Editing a minibinder against a SnoaL-like domain protein

The target is a SnoaL-like domain protein from Alphaproteobacteria.

Target sequence: MTLKSEIEKIDDGFFAALNAMFEGDVAPMEALWSHADDVIYMGPSPDLFHIGWKVTDQDWVAQGRALLGGSIKVLNRHVVLGDTLATVHHVAEASGQGDGSGIRMRGTNVYRHEGGAWKLIAHHSDPLPYIDL

Starting binder: MSRAEKLKAAQERAEKYKAQYKEARRLIREVEDSGDDSPDAEQTLIDLKNAAGIAFWPYLYARAEIRKLKQ

Folding the sequences together gives this model.
Amino acid sequence: MTLKSEIEKIDDGFFAALNAMFEGDVAPMEALWSHADDVIYMGPSPDLFHIGWKVTDQDWVAQGRALLGGSIKVLNRHVVLGDTLATVHHVAEASGQGDGSGIRMRGTNVYRHEGGAWKLIAHHSDPLPYIDL
Amino acid sequence: MSRAEKLKAAQERAEKYKAQYKEARRLIREVEDSGDDSPDAEQTLIDLKNAAGIAFWPYLYARAEIRKLKQ
Repeated sequence: MTLKSEIEKIDDGFFAALNAMFEGDVAPMEALWSHADDVIYMGPSPDLFHIGWKVTDQDWVAQGRALLGGSIKVLNRHVVLGDTLATVHHVAEASGQGDGSGIRMRGTNVYRHEGGAWKLIAHHSDPLPYIDL
Repeated sequence: MSRAEKLKAAQERAEKYKAQYKEARRLIREVEDSGDDSPDAEQTLIDLKNAAGIAFWPYLYARAEIRKLKQ
């Protein structure tokens, strides 16, 4: 497996973890993230900008408890590889339960190689229809 | 349910979650404007920002449904 393919598989895990969180299970998301003090969680809400695992985990737990429902899938992505960091830039579609309507999201995930594994250290996303046209 | 009834329901949900989002935003501003930088105030800001984010998702879904039903 190439490094690019390994990162893409890990990033598939991020979207699976989001879908689990929508159903109330945050354990996959907690396992995916680095638990370091320098992780960054930003968006999709304009006010959400967390630095550090403690506050980031509080938000994931709160989102899981809200039982948000819906689903998300990646539509397009591009991987940029460095030595100990990799970035994944994507367009995704989030859908509400059962209605087929979708919200396009743009985002970036940053992964860091830590202790023999690639861990998520930053997630940033914004919705595309926030311009409301 | 008719298209008109679905549209009205989606508009009501959008207004509900918009109001929840705006309330969280108002409370965030109150804490920020207070000048209180204690650990308790900091945790309150985190909790309020998380609540705003939780309201934001169903608001976005309601807006997408309105857009689809108006096409």

All structures and binding effects here are predicted by computation, and none is measured in a lab.

1. R25H, when placed in the starting binder, leaves predicted binding about where it was. The arginine, in helix 1, lies against target D47 and forms a salt bridge with it. Histidine keeps the contact and offers a hydrogen bond instead, so a full positive charge seems dispensable here. The starting binder remains the parent, the design that receives the next edit.

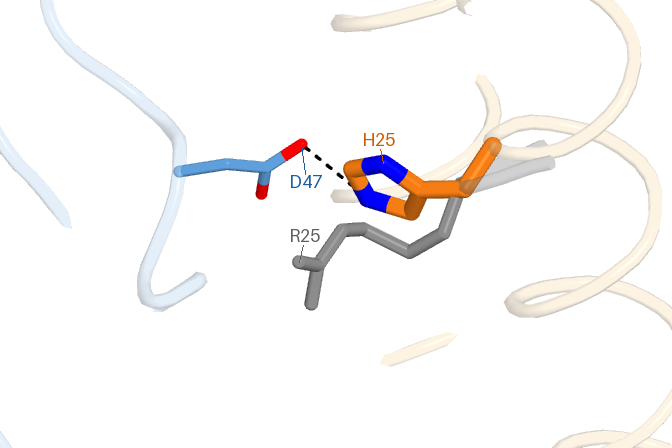
R25H beside target D47, with the old side chain in gray, the new one in orange and target residues in blue. The close-ups each come from a single predicted structure, whose polar contacts are dashed; some don't hold up in repeat predictions, and the text doesn't count them.

2. W57F renders the binder neither more nor less potent in the prediction. In helix 2, the tryptophan rests against target P44, A94 and M105. Phenylalanine loses A94 but keeps the others, suggesting that a smaller aromatic ring can cover this nonpolar patch. The parent keeps W57.

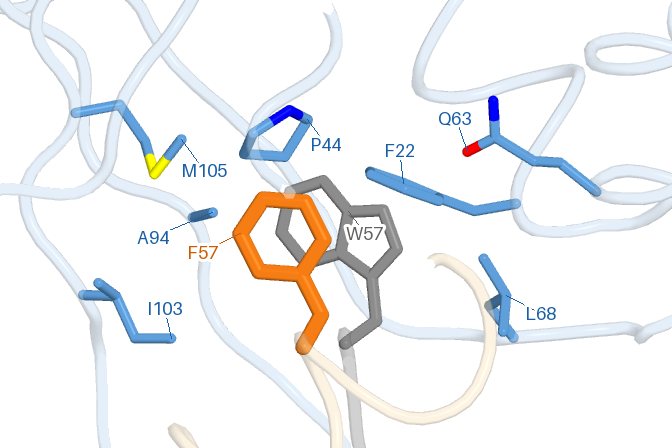
W57F among target P44, A94 and M105.

3. If the parent is edited by G53Y, it is predicted to bind much more strongly. Glycine in helix 2 only grazes target S45, whereas tyrosine lies against target D59, A62 and Q63 and hydrogen-bonds to D59. The pose also shifts: binder Y21 gains target S45 and P46, and binder I46 moves from target V55 to Q58. Filling vacant space probably helps, and replacing glycine may steady the helix. This mutant becomes the parent.

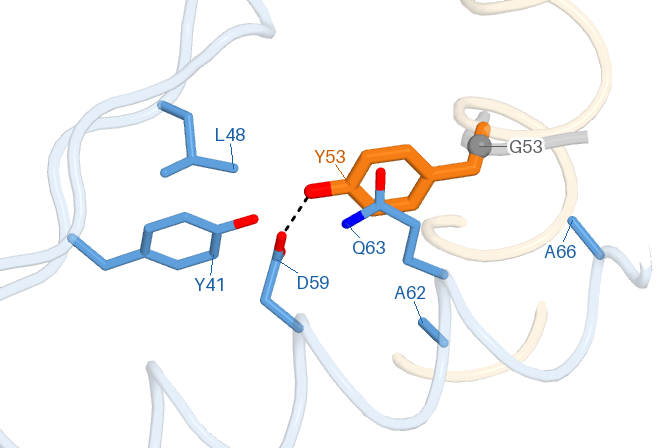
G53Y near target D59, A62 and Q63, with the old binder laid onto the new pose.

4. Mutant W57L behaves as a badly compromised binder in the model. In the shifted pose, W57 touches target F22, P44, L68 and M105 and hydrogen-bonds to Q63. Leucine reaches only L68. Given that phenylalanine was tolerated in the earlier pose, the likely need is a broad aromatic face. The edit is dropped.

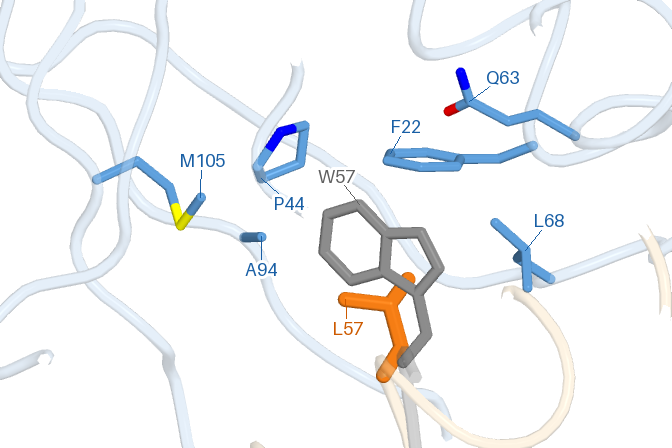
W57L among target F22, P44, Q63, L68 and M105.

5. Y21I and W57L, when placed in the parent, shift predicted binding very unfavorably. Isoleucine in helix 1 gives up the tyrosine's hydrogen bonds to target S45 and D47 and its contact with P46, while L57 again reaches only target L68. Since W57L is so costly alone, the price of Y21I cannot be read from this mutant. Neither edit is kept.

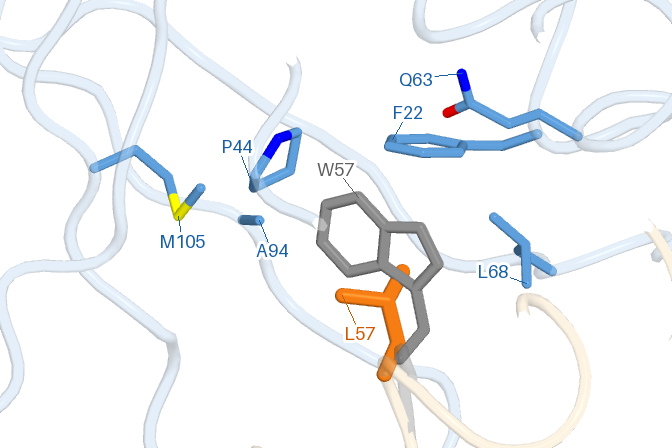
W57L, in the double mutant, near target P44, L68 and M105.

6. Y21K, K49H and K68Y together render the binder far less potent in the prediction. They remove Y21's hydrogen bonds to target S45 and D47, along with K49's hydrogen bond to target Q58 and salt bridge to D59. Binder K68 only brushed target S101. The mutant cannot be placed reliably on the target, so there are no new contacts to interpret and no single edit to blame. The parent stands.

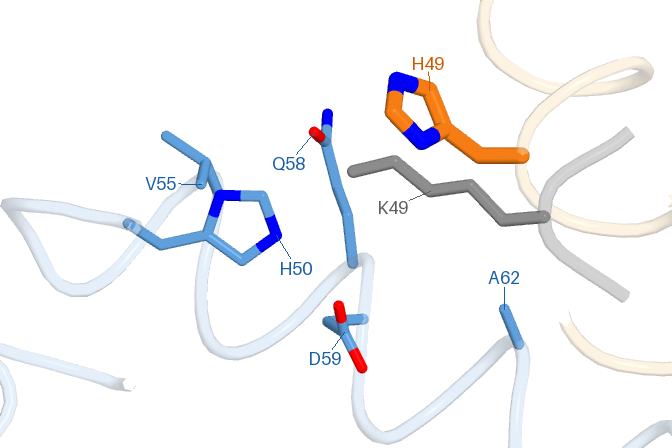
K49H near target V55, Q58 and D59.

7. If the parent is edited by Y53M, it is expected to bind much less strongly. Methionine keeps contact with target Q63 but loses A62 and D59, including the hydrogen bond. In this background, a flexible chain with no hydrogen-bond donor appears to be a poor substitute for the ring and its hydroxyl. Y53 stays.

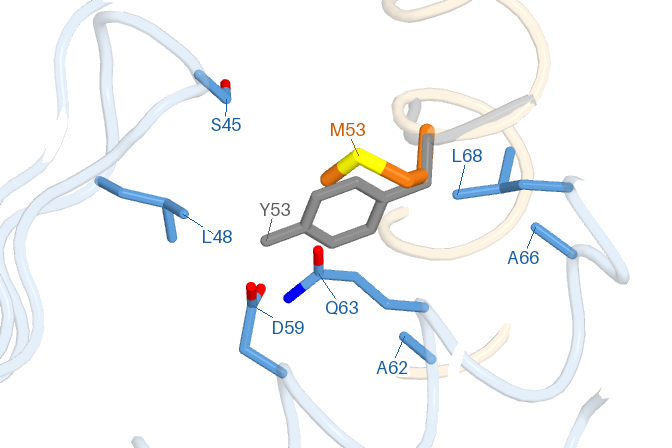
Y53M beside target D59, A62 and Q63.

8. The mutant with N50A and Y61F behaves as an improved binder in the model. Alanine gives up hydrogen bonds to the backbone of target A62 and R65 but still sits against both and adds A66. Phenylalanine retains target S95, G96 and I103 and adds A94. Nearby, binder D47 gains a salt bridge to target R65, though W57 loses target F22 and Q63. Both edited sites may suit nonpolar side chains, but the credit cannot be divided. This is the new parent.

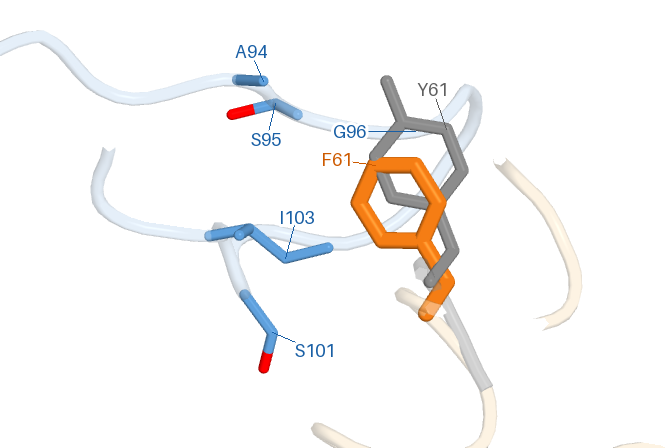
Y61F against target A94, S95, G96 and I103.

9. K49S, I54M and R67I, when placed in the parent, shift predicted binding unfavorably. Serine loses the lysine's bonds to target Q58 and D59, and methionine touches target A66 as isoleucine did. At position 67, arginine lay against target P129 and D132 and hydrogen-bonded to the P129 backbone, whereas isoleucine meets only Y130. Losing these long, basic side chains near acidic residues plausibly contributes, though neither is tested alone. All are discarded.

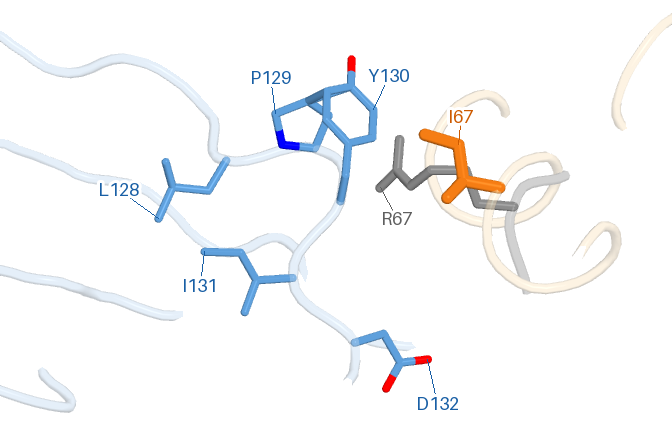
R67I near target P129, Y130 and D132.

10. Q43E renders the binder more potent in the prediction. The glutamine in helix 2 hardly reaches target R65, but glutamate forms a salt bridge with it. The two side chains are nearly the same size and no other contact changes, so charge pairing is the likely explanation. E43 is carried forward.

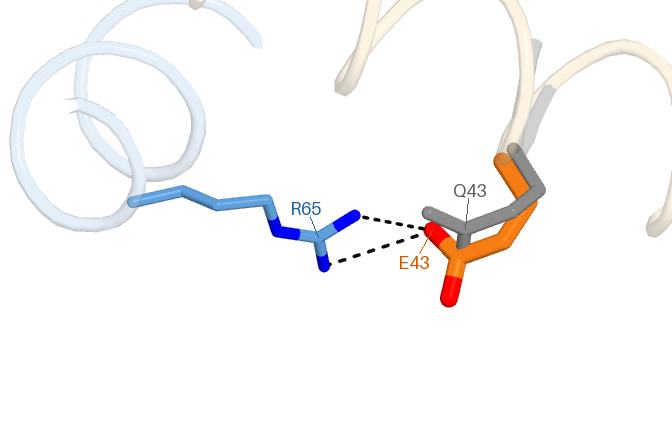
Q43E beside target R65.

11. If the parent is edited by Y53A, F56Y and F61M, it is predicted to bind about as strongly. Alanine loses the hydrogen bond to target D59 and most of the packing. Y56 keeps target P44, S45 and P46 and adds a hydrogen bond to the P44 backbone, while M61 spreads along the target loop around Q97 to G102. These gains may offset the loss, so a ring at 53 is not essential in every background. The parent is unchanged.

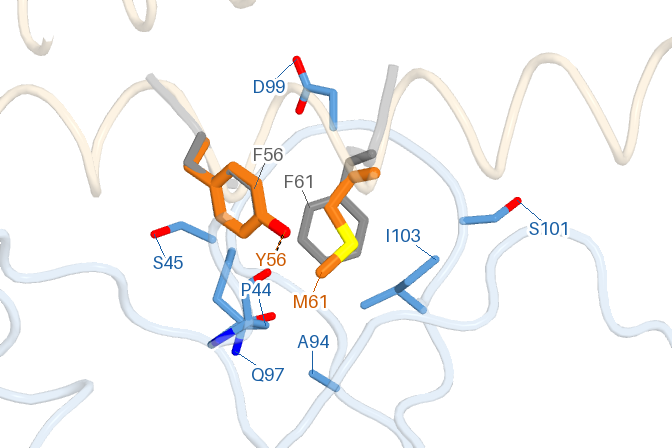
F61M and F56Y near target P44, S45, A94, Q97 and I103.

12. The mutant with R63W, R67Q and K68R behaves as a binder equivalent to the parent in the model. Glutamine largely withdraws from target P129 and D132, but W63 takes up contact with both, and R68 hydrogen-bonds to the backbone of target G102. The end of helix 2 seems able to engage the target in more than one way. None of these edits is adopted.

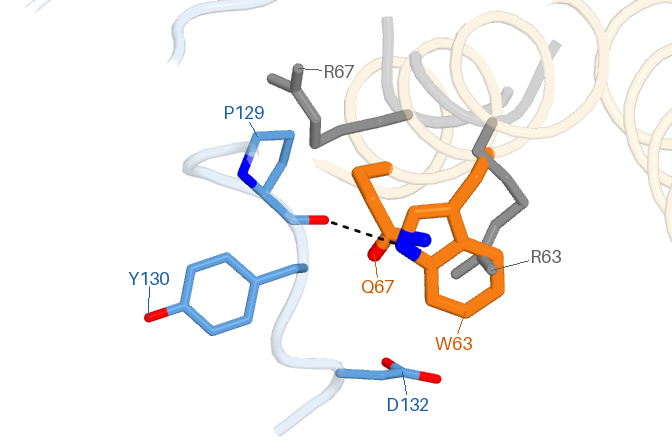
R67Q and R63W near target P129, Y130 and D132.

13. K22E, when placed in the parent, leaves predicted binding essentially unchanged. Neither side chain at this helix 1 position makes lasting contact with the target, which probably explains why reversing the charge matters so little. K22 stays.

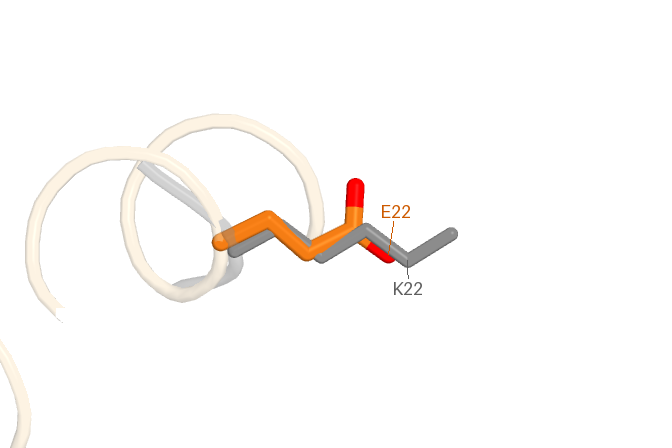
K22E, with no target residue close enough to draw.

14. E42D, I46R and F61V together render the binder less potent in the prediction. Position 42 only skims target Q58 either way. I46 fits against target Q58, V61, A62 and R65, whereas arginine loses Q58 and A62 and brings a positive charge close to R65. Binder V61 keeps target I103 but trades S95 and G96 for G98, D99 and G100. Repulsion is a reasonable suspect, although the smaller side chain at 61 may also matter. The parent is retained.

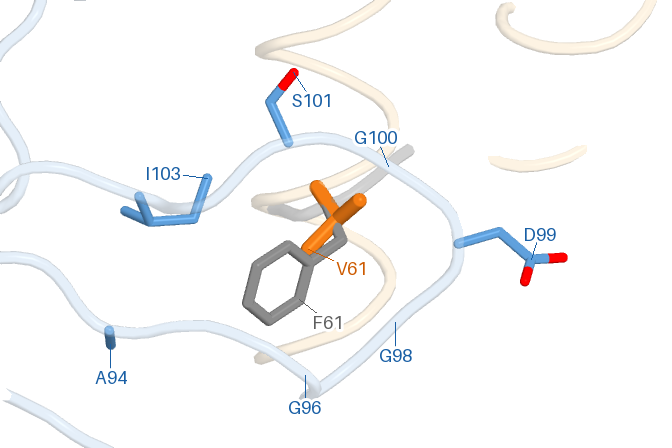
F61V near target G96, G98, D99, G100 and I103.

15. If the parent is edited by A50W, I54V and F56H, it is expected to bind much less strongly. Tryptophan hydrogen-bonds to the backbone of target R65 but loses A62, and valine still touches target A66. Histidine keeps only P46 of the target's P44 to P46 loop. Bulk at 50 and a smaller, more polar ring at 56 could both hurt, but their effects are not separated. The edits are dropped.

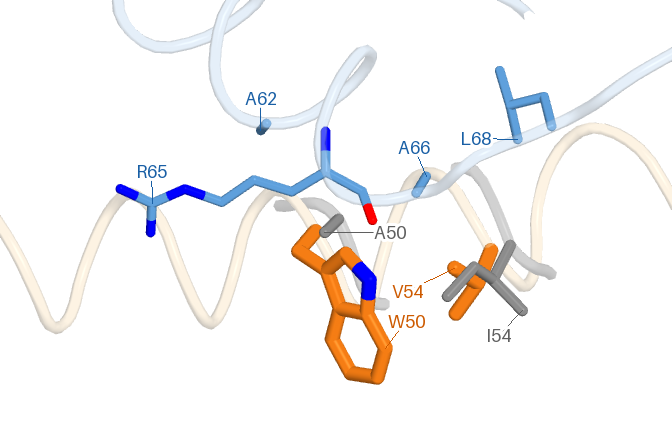
A50W and I54V near target A62, R65 and A66.

16. Mutant A9E behaves much like the parent in the model. Neither alanine nor glutamate at this early helix 1 position holds any contact with the target, so the added charge presumably has nothing to act on. A9 stays.

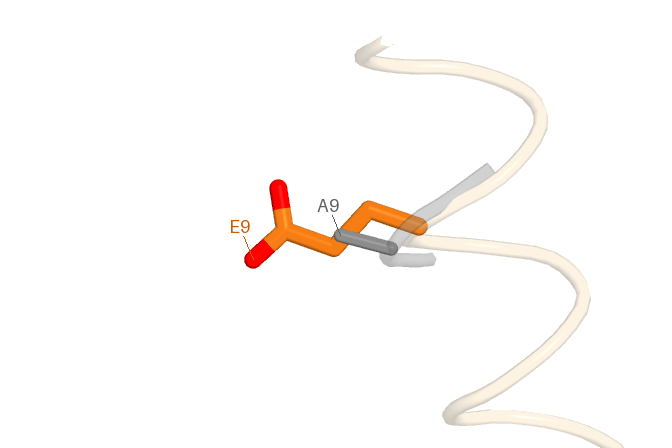
A9E, with no target residue near enough to show.

17. Y53W, I54R and L60V, when placed in the parent, shift predicted binding favorably. Tryptophan keeps target D59 and Q63, including the hydrogen bond to D59, and extends to P44, S45 and L48. R54 touches target A66 and V60 touches target I103 and P127, just as their predecessors did. The wider reach of W53 is the most visible change, but no mutant isolates it. All three edits are kept.

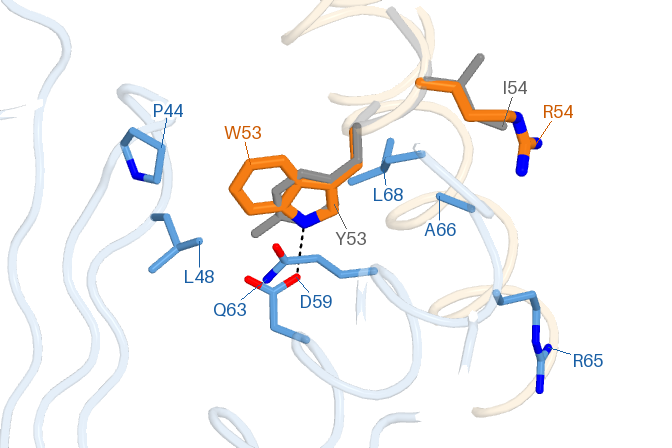
Y53W and I54R near target P44, L48, D59, Q63 and A66.

That last mutant is the best design overall. It differs from the start by Q43E, N50A, G53W, I54R, L60V and Y61F, and is predicted to bind far better, with a confidently modelled interface.

Final binder: MSRAEKLKAAQERAEKYKAQYKEARRLIREVEDSGDDSPDAEETLIDLKAAAWRAFWPYVFARAEIRKLKQ

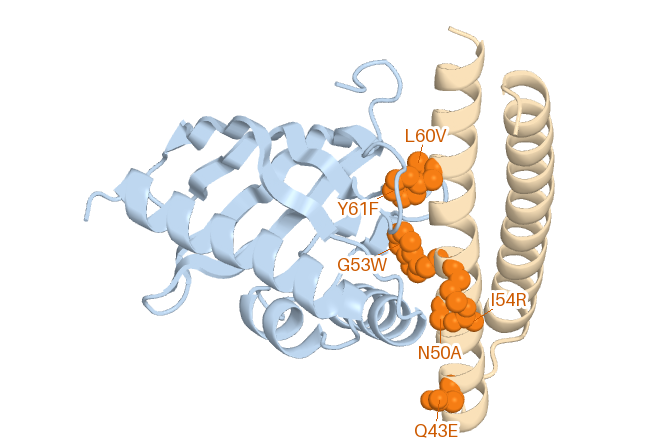
The final complex, with the target in pale blue, the binder in pale orange and side chains that differ from the start as orange spheres.

For this target, the predictions favor an interface carried mainly by helix 2, with aromatic residues at its center. Binder position 53 does best with a large ring that can hydrogen-bond to target D59, and position 57 with an aromatic against target P44 and M105. Phenylalanine or tyrosine at 56 covers the target's P44 to P46 loop, while F61 and an aliphatic residue at 60 meet target I103.

Along the target's Q58 to A66 helix, the favored designs have nonpolar I46, small A50, K49 bonding to target Q58, and acidic E43 and D47 facing target R65. At the edges, binder Y21 and R25 engage target D47, and binder R67 meets target P129 and D132. Positions 9 and 22 tolerate glutamate without predicted benefit.

The clearest things to avoid are leucine at 57 and glycine or methionine at 53. On weaker evidence from combined edits, the predictions also disfavor a positive charge at 46, bulk at 50, histidine at 56, and removing the polar contacts of Y21 or K49.